# Editing an antibody against a cytidine deaminase

Target, a cytidine deaminase from Spirochaetota: MIDFAVEAGRKSYSPYSQFRVGAALLTASGNVFTGCNIENRSYSPTVCAERVAIFKAVSESESDIIALAVVGLDCDYPLPPCGVCRQVLSEFSKNAVVIMAGRDTSVFKTATISDLLPFDALDDLKV

Starting antibody Fv: VH: EVQLVQSGAEVKKPGSSVKVSCKASGGTSYIYTISWVRQAPGQGLEWMGGILSYSGKANYAQKFQGRVTITADESTSTAYMELSSLRSEDTAVYYCARMGVINLYEMSWGQGTLVTVSS VL: NFMLTQPHSVSESPGKTVTISCTRSSGSIEDYLVYWYQQRPGSAPTTVIYRDDERASGVPDRFSGSIDSSSNSASLTISGLKTEDEADYYCQSYGPHIIPMVFGGGTKLTVL

Predicted starting complex, target first:
Amino acid sequence: MIDFAVEAGRKSYSPYSQFRVGAALLTASGNVFTGCNIENRSYSPTVCAERVAIFKAVSESESDIIALAVVGLDCDYPLPPCGVCRQVLSEFSKNAVVIMAGRDTSVFKTATISDLLPFDALDDLKV
Amino acid sequence: EVQLVQSGAEVKKPGSSVKVSCKASGGTSYIYTISWVRQAPGQGLEWMGGILSYSGKANYAQKFQGRVTITADESTSTAYMELSSLRSEDTAVYYCARMGVINLYEMSWGQGTLVTVSS
Amino acid sequence: NFMLTQPHSVSESPGKTVTISCTRSSGSIEDYLVYWYQQRPGSAPTTVIYRDDERASGVPDRFSGSIDSSSNSASLTISGLKTEDEADYYCQSYGPHIIPMVFGGGTKLTVL
Repeated sequence: MIDFAVEAGRKSYSPYSQFRVGAALLTASGNVFTGCNIENRSYSPTVCAERVAIFKAVSESESDIIALAVVGLDCDYPLPPCGVCRQVLSEFSKNAVVIMAGRDTSVFKTATISDLLPFDALDDLKV
Repeated sequence: EVQLVQSGAEVKKPGSSVKVSCKASGGTSYIYTISWVRQAPGQGLEWMGGILSYSGKANYAQKFQGRVTITADESTSTAYMELSSLRSEDTAVYYCARMGVINLYEMSWGQGTLVTVSS
Repeated sequence: NFMLTQPHSVSESPGKTVTISCTRSSGSIEDYLVYWYQQRPGSAPTTVIYRDDERASGVPDRFSGSIDSSSNSASLTISGLKTEDEADYYCQSYGPHIIPMVFGGGTKLTVL
């Protein structure tokens, strides 16, 4: 998972922040989908690596997500997903394992999506 | 440091079934696959199928689809491979292999199980 | 849905260097990890290379793995050949699905 995310992050379009992020997710069927951050000059239309991977998977009818790795290629610590990415991942999984790594991929953290988004006020609205 | 111990050698008649077990001990991987790979005498390694932990989703090589069933019992850390409608061509050593999928893909092989199919 | 192609056999003298190739038929070799296994007669395979170029524990430094994107191939290189290196060697990789293992046909290394 981490190695797929690193490779994806090398394709980052990040001219504004110079901060490359890669992501890889694993579906219950065993498929891997990858993404990289795609920045926009007005900032708010920027799409994070995690969401690129999730959108690719869901658009292929693969929405049962069991793991997601996020790697910051340019940071010295395990990069956690942002709040928007946590919310989006939580739509498709309660128990997905989130793997967080930085430049040194031998040092990584894991947590479940429910650990990363506690007290989810919208959880009862899921189908 | 995952150790995989397989069940013992078996002699089977054509048309019967065999079920080989693979018990894991140790290991730190959160998500992993268990694959079954066979090797007929003098031949290469042939992937038969595998199972993904957590989901329990199995995937089979087309050649074995319909004859092979792969299952796992997480409570005993044991995976099983059952091959039905045995033929003499199924005489082989059957290996289990475990791979971690998160980081540093841990790979371990079982010792192998000889299955001999003879009349 | 891809194949890995290896030479059927290679041979070389003790102390020399041998390279075993593994060519991927479709998809980019650099997008998917490559593993190398050693199998001596009558034994289970053992991993010698993880993740393209990382040696397994206890594997001598004379074993190395590499990727060549231009030829879409991986290579196992064994320097300072010893008679104990005589074995069958298999490459293995993945597609976008993590469960299937795809093996090369295997290469018999003979040390003369």

Heavy-chain residues carry the prefix H:, light-chain residues L:, and target residues none. Numbering is sequential along each chain. No antibody here has been made or tested; all structures and binding effects are predictions.

The site spans the target's N-terminal helix, a turn with its flanking strands from L26 to F33, and a hydrophobic surface including I66, I99 and F108. At the start, CDR-H3 pairs its backbone with M1 and I2, while CDR-L3 does likewise with G30 and V32. CDR-H2 lies over L26, I66 and the turn, and CDR-L1 faces the helix. Each mutant is compared with the baseline, the best design so far, and its edits carry forward only if it becomes the new baseline.

## Around the target's N-terminus

H:Y105D, in CDR-H3, scores level with the baseline. Neither tyrosine nor aspartate keeps a steady hold on the target, which probably explains why such different chemistry matters so little.

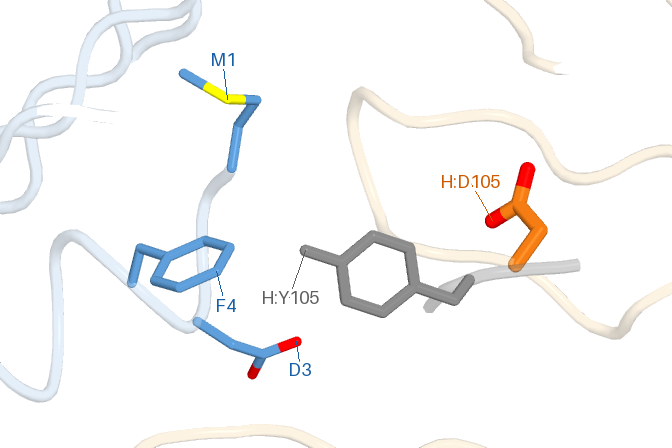
H:Y105D near M1, D3 and F4, with the old side chain gray, the new one orange and target residues blue. Each close-up shows one of several predicted models, with close polar atoms joined by dashes; the text follows the consensus of the predictions, so the two can differ.

L:E30D with L:R51E is predicted to bind more weakly. L:E30 has no lasting contact, and L:R51 only grazes D3. The mutant cannot be placed reliably, but a glutamate facing acidic D3 would plausibly be repelled. Neither edit is tested alone.

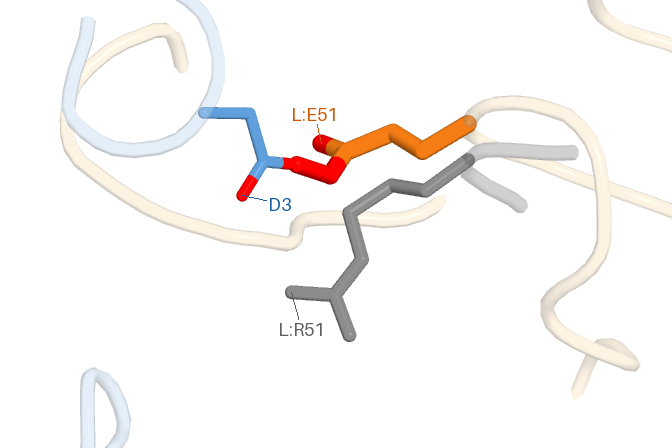
L:R51E beside the target's D3.

H:N103M scores below the baseline. The asparagine rests against F108, and the mutant has no dependable pose. Methionine might seem a natural partner for an aromatic ring, and the contacts leave the loss unexplained.

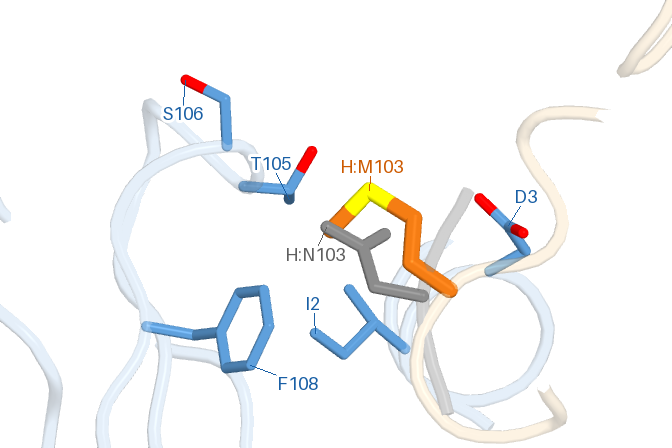
H:N103M with I2, D3, T105, S106 and F108.

## The turn and its surroundings

Together, L:P96A and L:I98L weaken the modelled interaction. Both backbone hydrogen bonds, to V32 and G30, survive. Leucine still touches L26 but shifts its packing from G30 to F4 and V32, while L:Y32 loses F4. The altered branching may fit less well, or the loop may miss proline's rigidity.

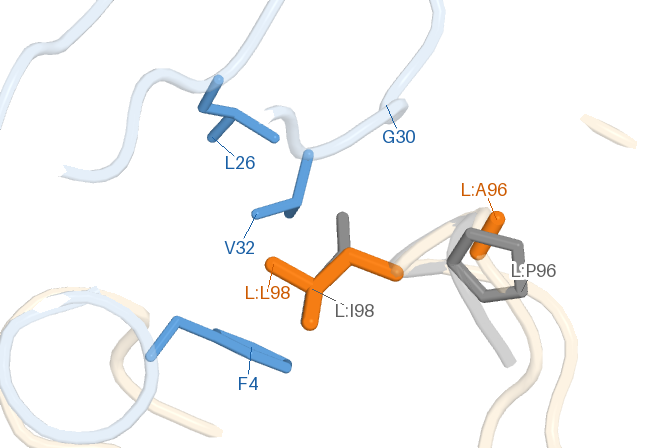
L:P96A and L:I98L with F4, L26, G30 and V32.

H:K57T is predicted to bind more tightly and becomes the baseline. Lysine simply leans on S29; threonine keeps that contact and adds a hydrogen bond to the backbone of A28. A short polar side chain seems well suited to the exposed backbone of this turn.

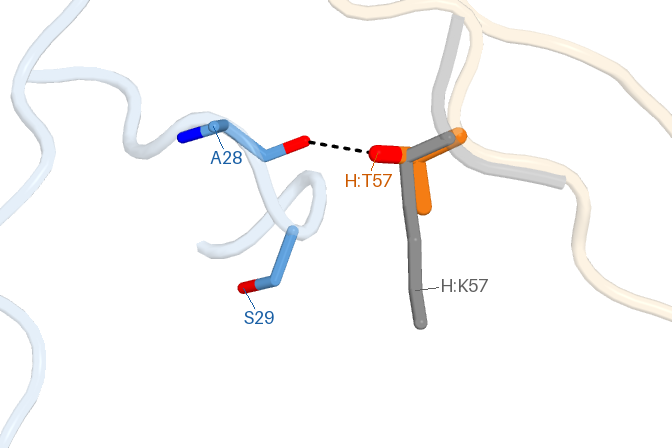
H:K57T beside A28 and S29.

Nearby in CDR-H2, H:S55K is predicted to be damaging. Serine sits against A28 and hydrogen-bonds to its backbone, whereas lysine only brushes it. The longer chain probably cannot place its polar end at such close range, and serine stays.

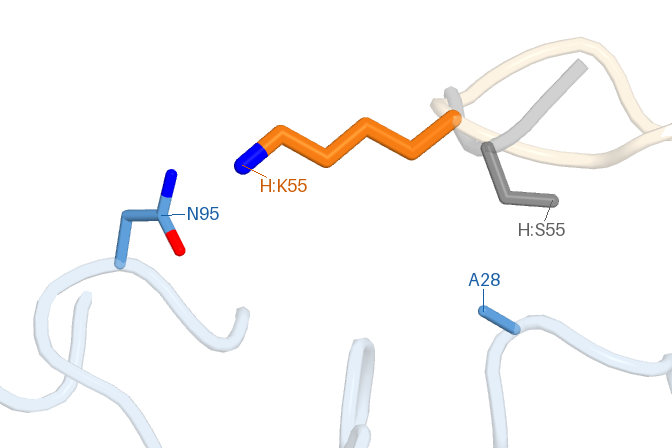
H:S55K with A28 and N95.

The mutant combining L:R51Y and L:I98Y scores far below the baseline. Before these edits, L:R51 forms a salt bridge with D3, and L:I98 nestles against F4, L26 and G30. No reliable pose emerges afterward, so a lost charge pair and crowding by the ring at L:98 are only possible explanations.

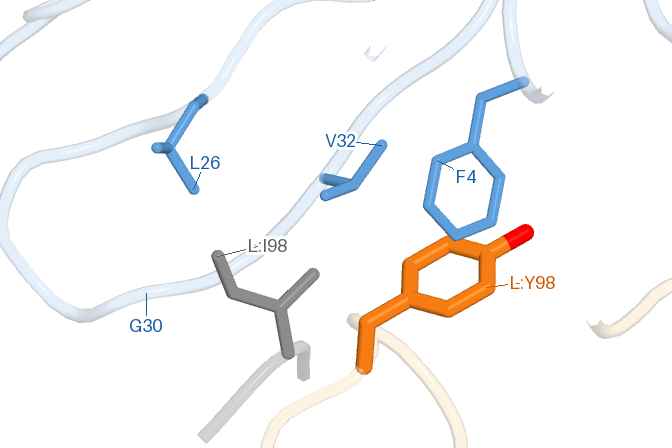
L:I98Y laid onto the earlier design's pose, with F4, L26, G30 and V32.

H:Y30P with L:P96R is predicted to be tolerated, leaving the baseline as it is. Arginine preserves the backbone bond to V32, lies against F33 and forms a salt bridge with E60. Meanwhile, proline gives up H:Y30's contact with V97, and L:Y32 and L:Y94 lose F4. The gains and losses may cancel.

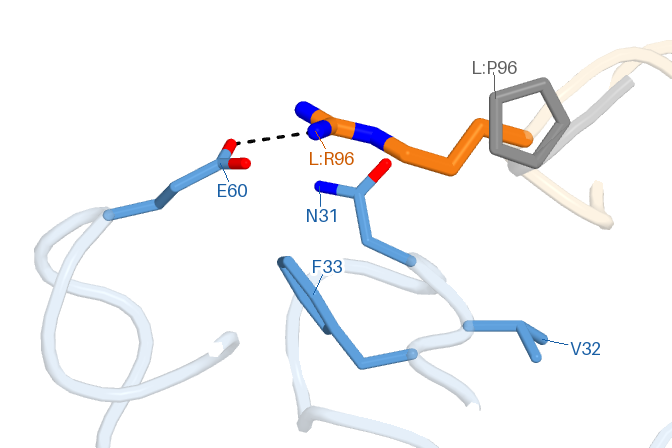
L:P96R with N31, V32, F33 and E60.

With L:I99K, the modelled interaction gets much weaker. The isoleucine makes only glancing contact with S29, and the mutant's placement is uncertain, so direct contacts do not explain the size of the effect. This hydrophobic residue may help hold CDR-L3 in shape.

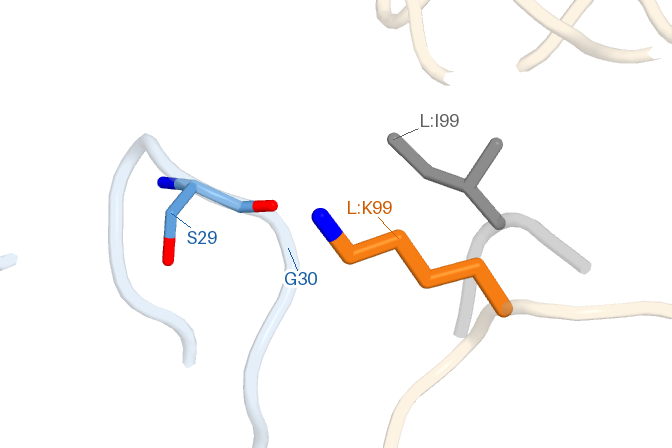
L:I99K laid onto the earlier design's pose, beside S29 and G30.

L:P96R paired with L:H97N scores above the baseline, and both edits carry forward. Arginine again reaches F33 and E60, and here also rests on V32. Asparagine retains histidine's hydrogen bond to the S29 backbone and its contacts with G30 and N31, then adds a hydrogen bond to N31. These polar additions plausibly outweigh the loss of F4 contact by L:Y32 and L:Y94, although neither edit can take sole credit.

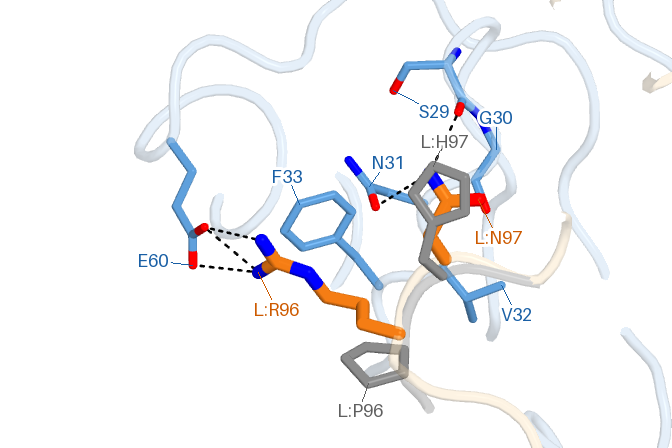
L:P96R and L:H97N with S29, G30, N31, V32, F33 and E60.

## The helix face and the hydrophobic surface

L:E30R leaves predicted binding about the same. It replaces a glutamate lying close to the like-charged E7 with an arginine that touches E7 without forming a salt bridge. Water may screen these charges enough to make the reversal unimportant.

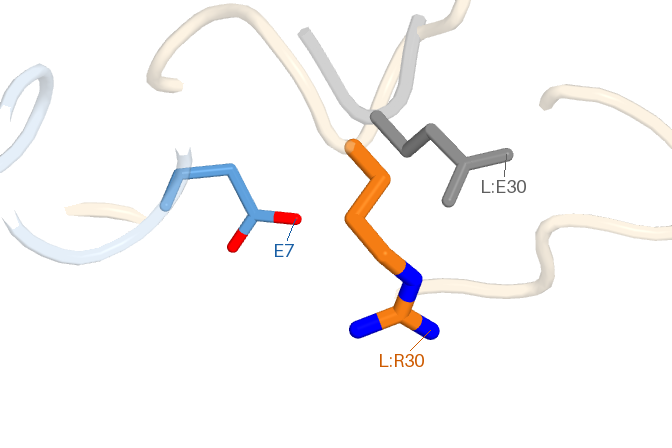
L:E30R beside the target's E7.

H:N59S with L:Y32S scores on a par with the baseline. The faint contact between H:N59 and S29 disappears, while serine at L:32 skims F4 much as tyrosine does in this baseline. There appears to be little to lose by trimming these side chains.

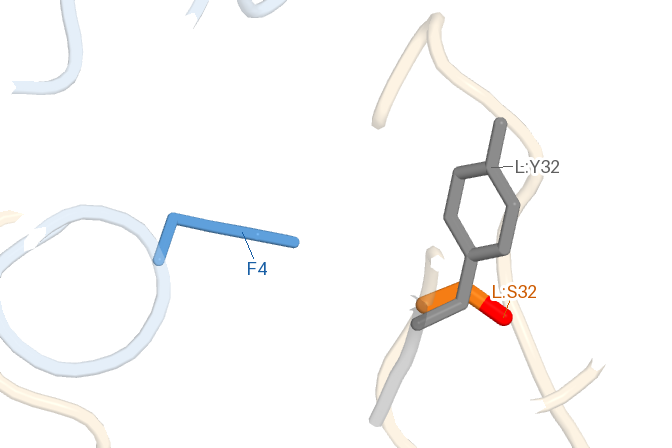
L:Y32S beside the target's F4.

H:L52Q is predicted to bind far more weakly. Leucine fits against the nonpolar L26 and I66, whereas glutamine makes only loose contact with them and the adjoining turn. H:I102 also loses its backbone bonds to M1 and I2. An amide is costly to bury without hydrogen-bond partners, and here it seems to unsettle the interface beyond its own loop.

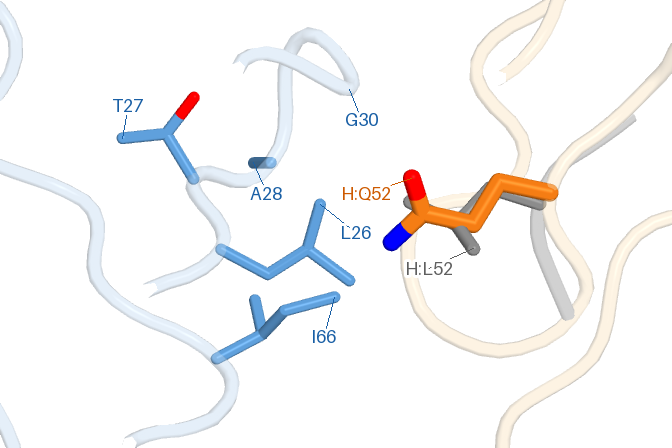
H:L52Q with L26, T27, A28, G30 and I66.

The combination of L:L33K and L:R51K is predicted to be advantageous and becomes the baseline. L:K33 lies against D3 as leucine does, and L:K51 retains arginine's salt bridge to it. Elsewhere, L:Y32 and L:Y94 regain F4, while L:D31 loses a salt bridge with K11. Extra positive charge near D3 and renewed aromatic contact could both help, but the edits' contributions cannot be separated here.

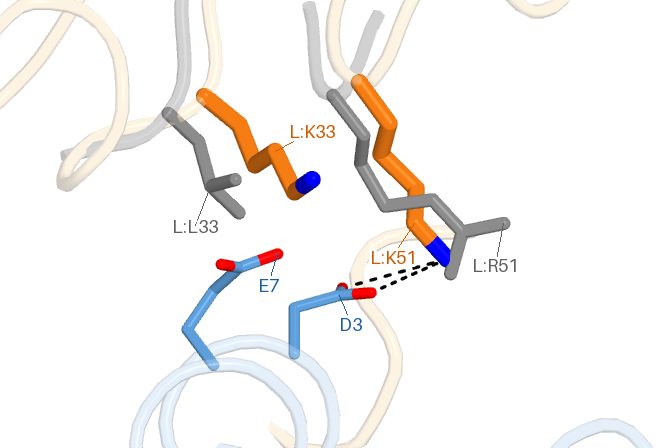
L:L33K and L:R51K with D3 and E7.

The modelled interaction gets weaker with H:I102M and L:I98L. All their backbone bonds persist, but the packing changes. Methionine keeps the target's I99 and loses isoleucine's side-chain fit against I2 and F108, while leucine keeps F4 and trades L26 for V32. Either edit could be responsible, and shape appears to matter even when hydrophobicity is preserved.

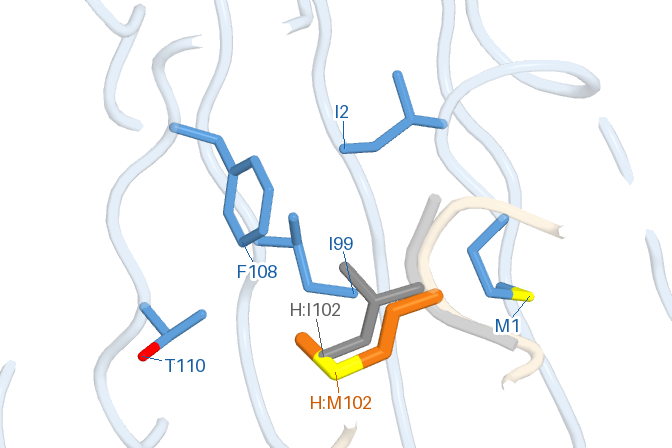
H:I102M with the target's M1, I2, I99, F108 and T110.

L:K51Y with L:I98Y is predicted to be severely damaging. Tyrosine at L:51 touches D3 but cannot replace the salt bridge, and L:K33 loses D3 as well. Tyrosine at L:98 keeps F4 and the G30 backbone bond but leaves L26 for V32. Lost charge pairing and excess bulk are both plausible causes, since these tyrosines only appear together.

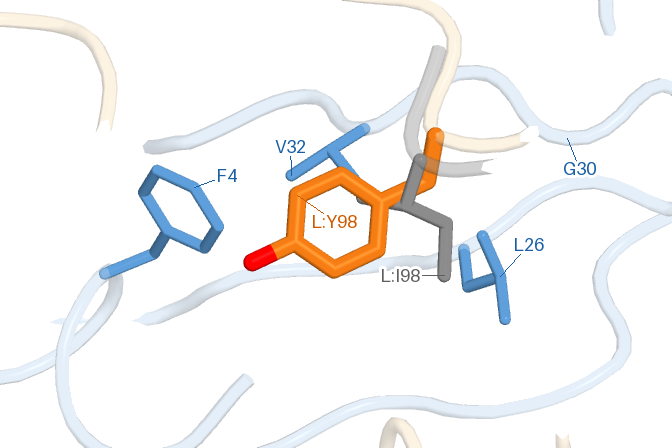
L:I98Y with F4, L26, G30 and V32.

H:Y54R with L:K51R scores about the same as the baseline and is not kept. Arginine at H:54 preserves tyrosine's hydrogen bond to the N95 backbone and its contact with V97, though not with I66. L:R51 maintains the D3 salt bridge. Each replacement seems to do most of its predecessor's job.

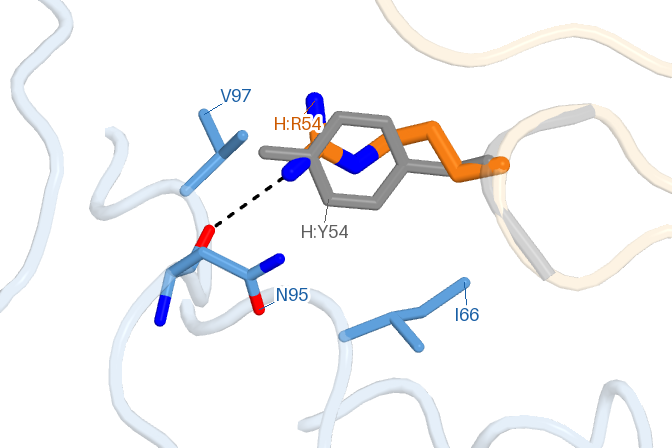
H:Y54R with I66, N95 and V97.

## The interface as a whole

The best design carries H:K57T, L:L33K, L:R51K, L:P96R and L:H97N. It scores far above the start, and its interface is predicted with confidence.

Final sequence: VH: EVQLVQSGAEVKKPGSSVKVSCKASGGTSYIYTISWVRQAPGQGLEWMGGILSYSGTANYAQKFQGRVTITADESTSTAYMELSSLRSEDTAVYYCARMGVINLYEMSWGQGTLVTVSS VL: NFMLTQPHSVSESPGKTVTISCTRSSGSIEDYKVYWYQQRPGSAPTTVIYKDDERASGVPDRFSGSIDSSSNSASLTISGLKTEDEADYYCQSYGRNIIPMVFGGGTKLTVL

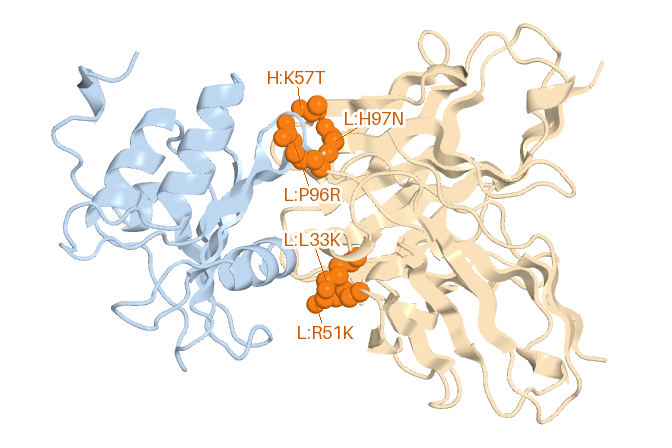
The final complex, with the target pale blue, the binder pale orange and side chains that differ from the start as orange spheres.

The predictions favor well-fitted aliphatic side chains on the target's nonpolar surfaces: leucine at H:52 against L26 and I66, isoleucine at H:102 against I2, I99 and F108, and isoleucine at L:98 against F4 and L26. The evidence is clearest for H:52, as the others change only in paired edits. Backbone pairing by CDR-H3 and CDR-L3 accompanies this packing.

Around the turn, they favor short hydrogen-bonding side chains: serine at H:55, threonine at H:57 and, alongside L:R96, asparagine at L:97. The preferred designs also meet acidic residues with positive charge, using arginine at L:96 for E60, and lysine at L:33 with lysine or arginine at L:51 for D3. A similar charge near E7 brings no predicted gain.

The computed results argue against glutamine at H:52, lysine at H:55 or L:99, methionine at H:103, and combinations that remove the positive charge at L:51 or reshape L:98.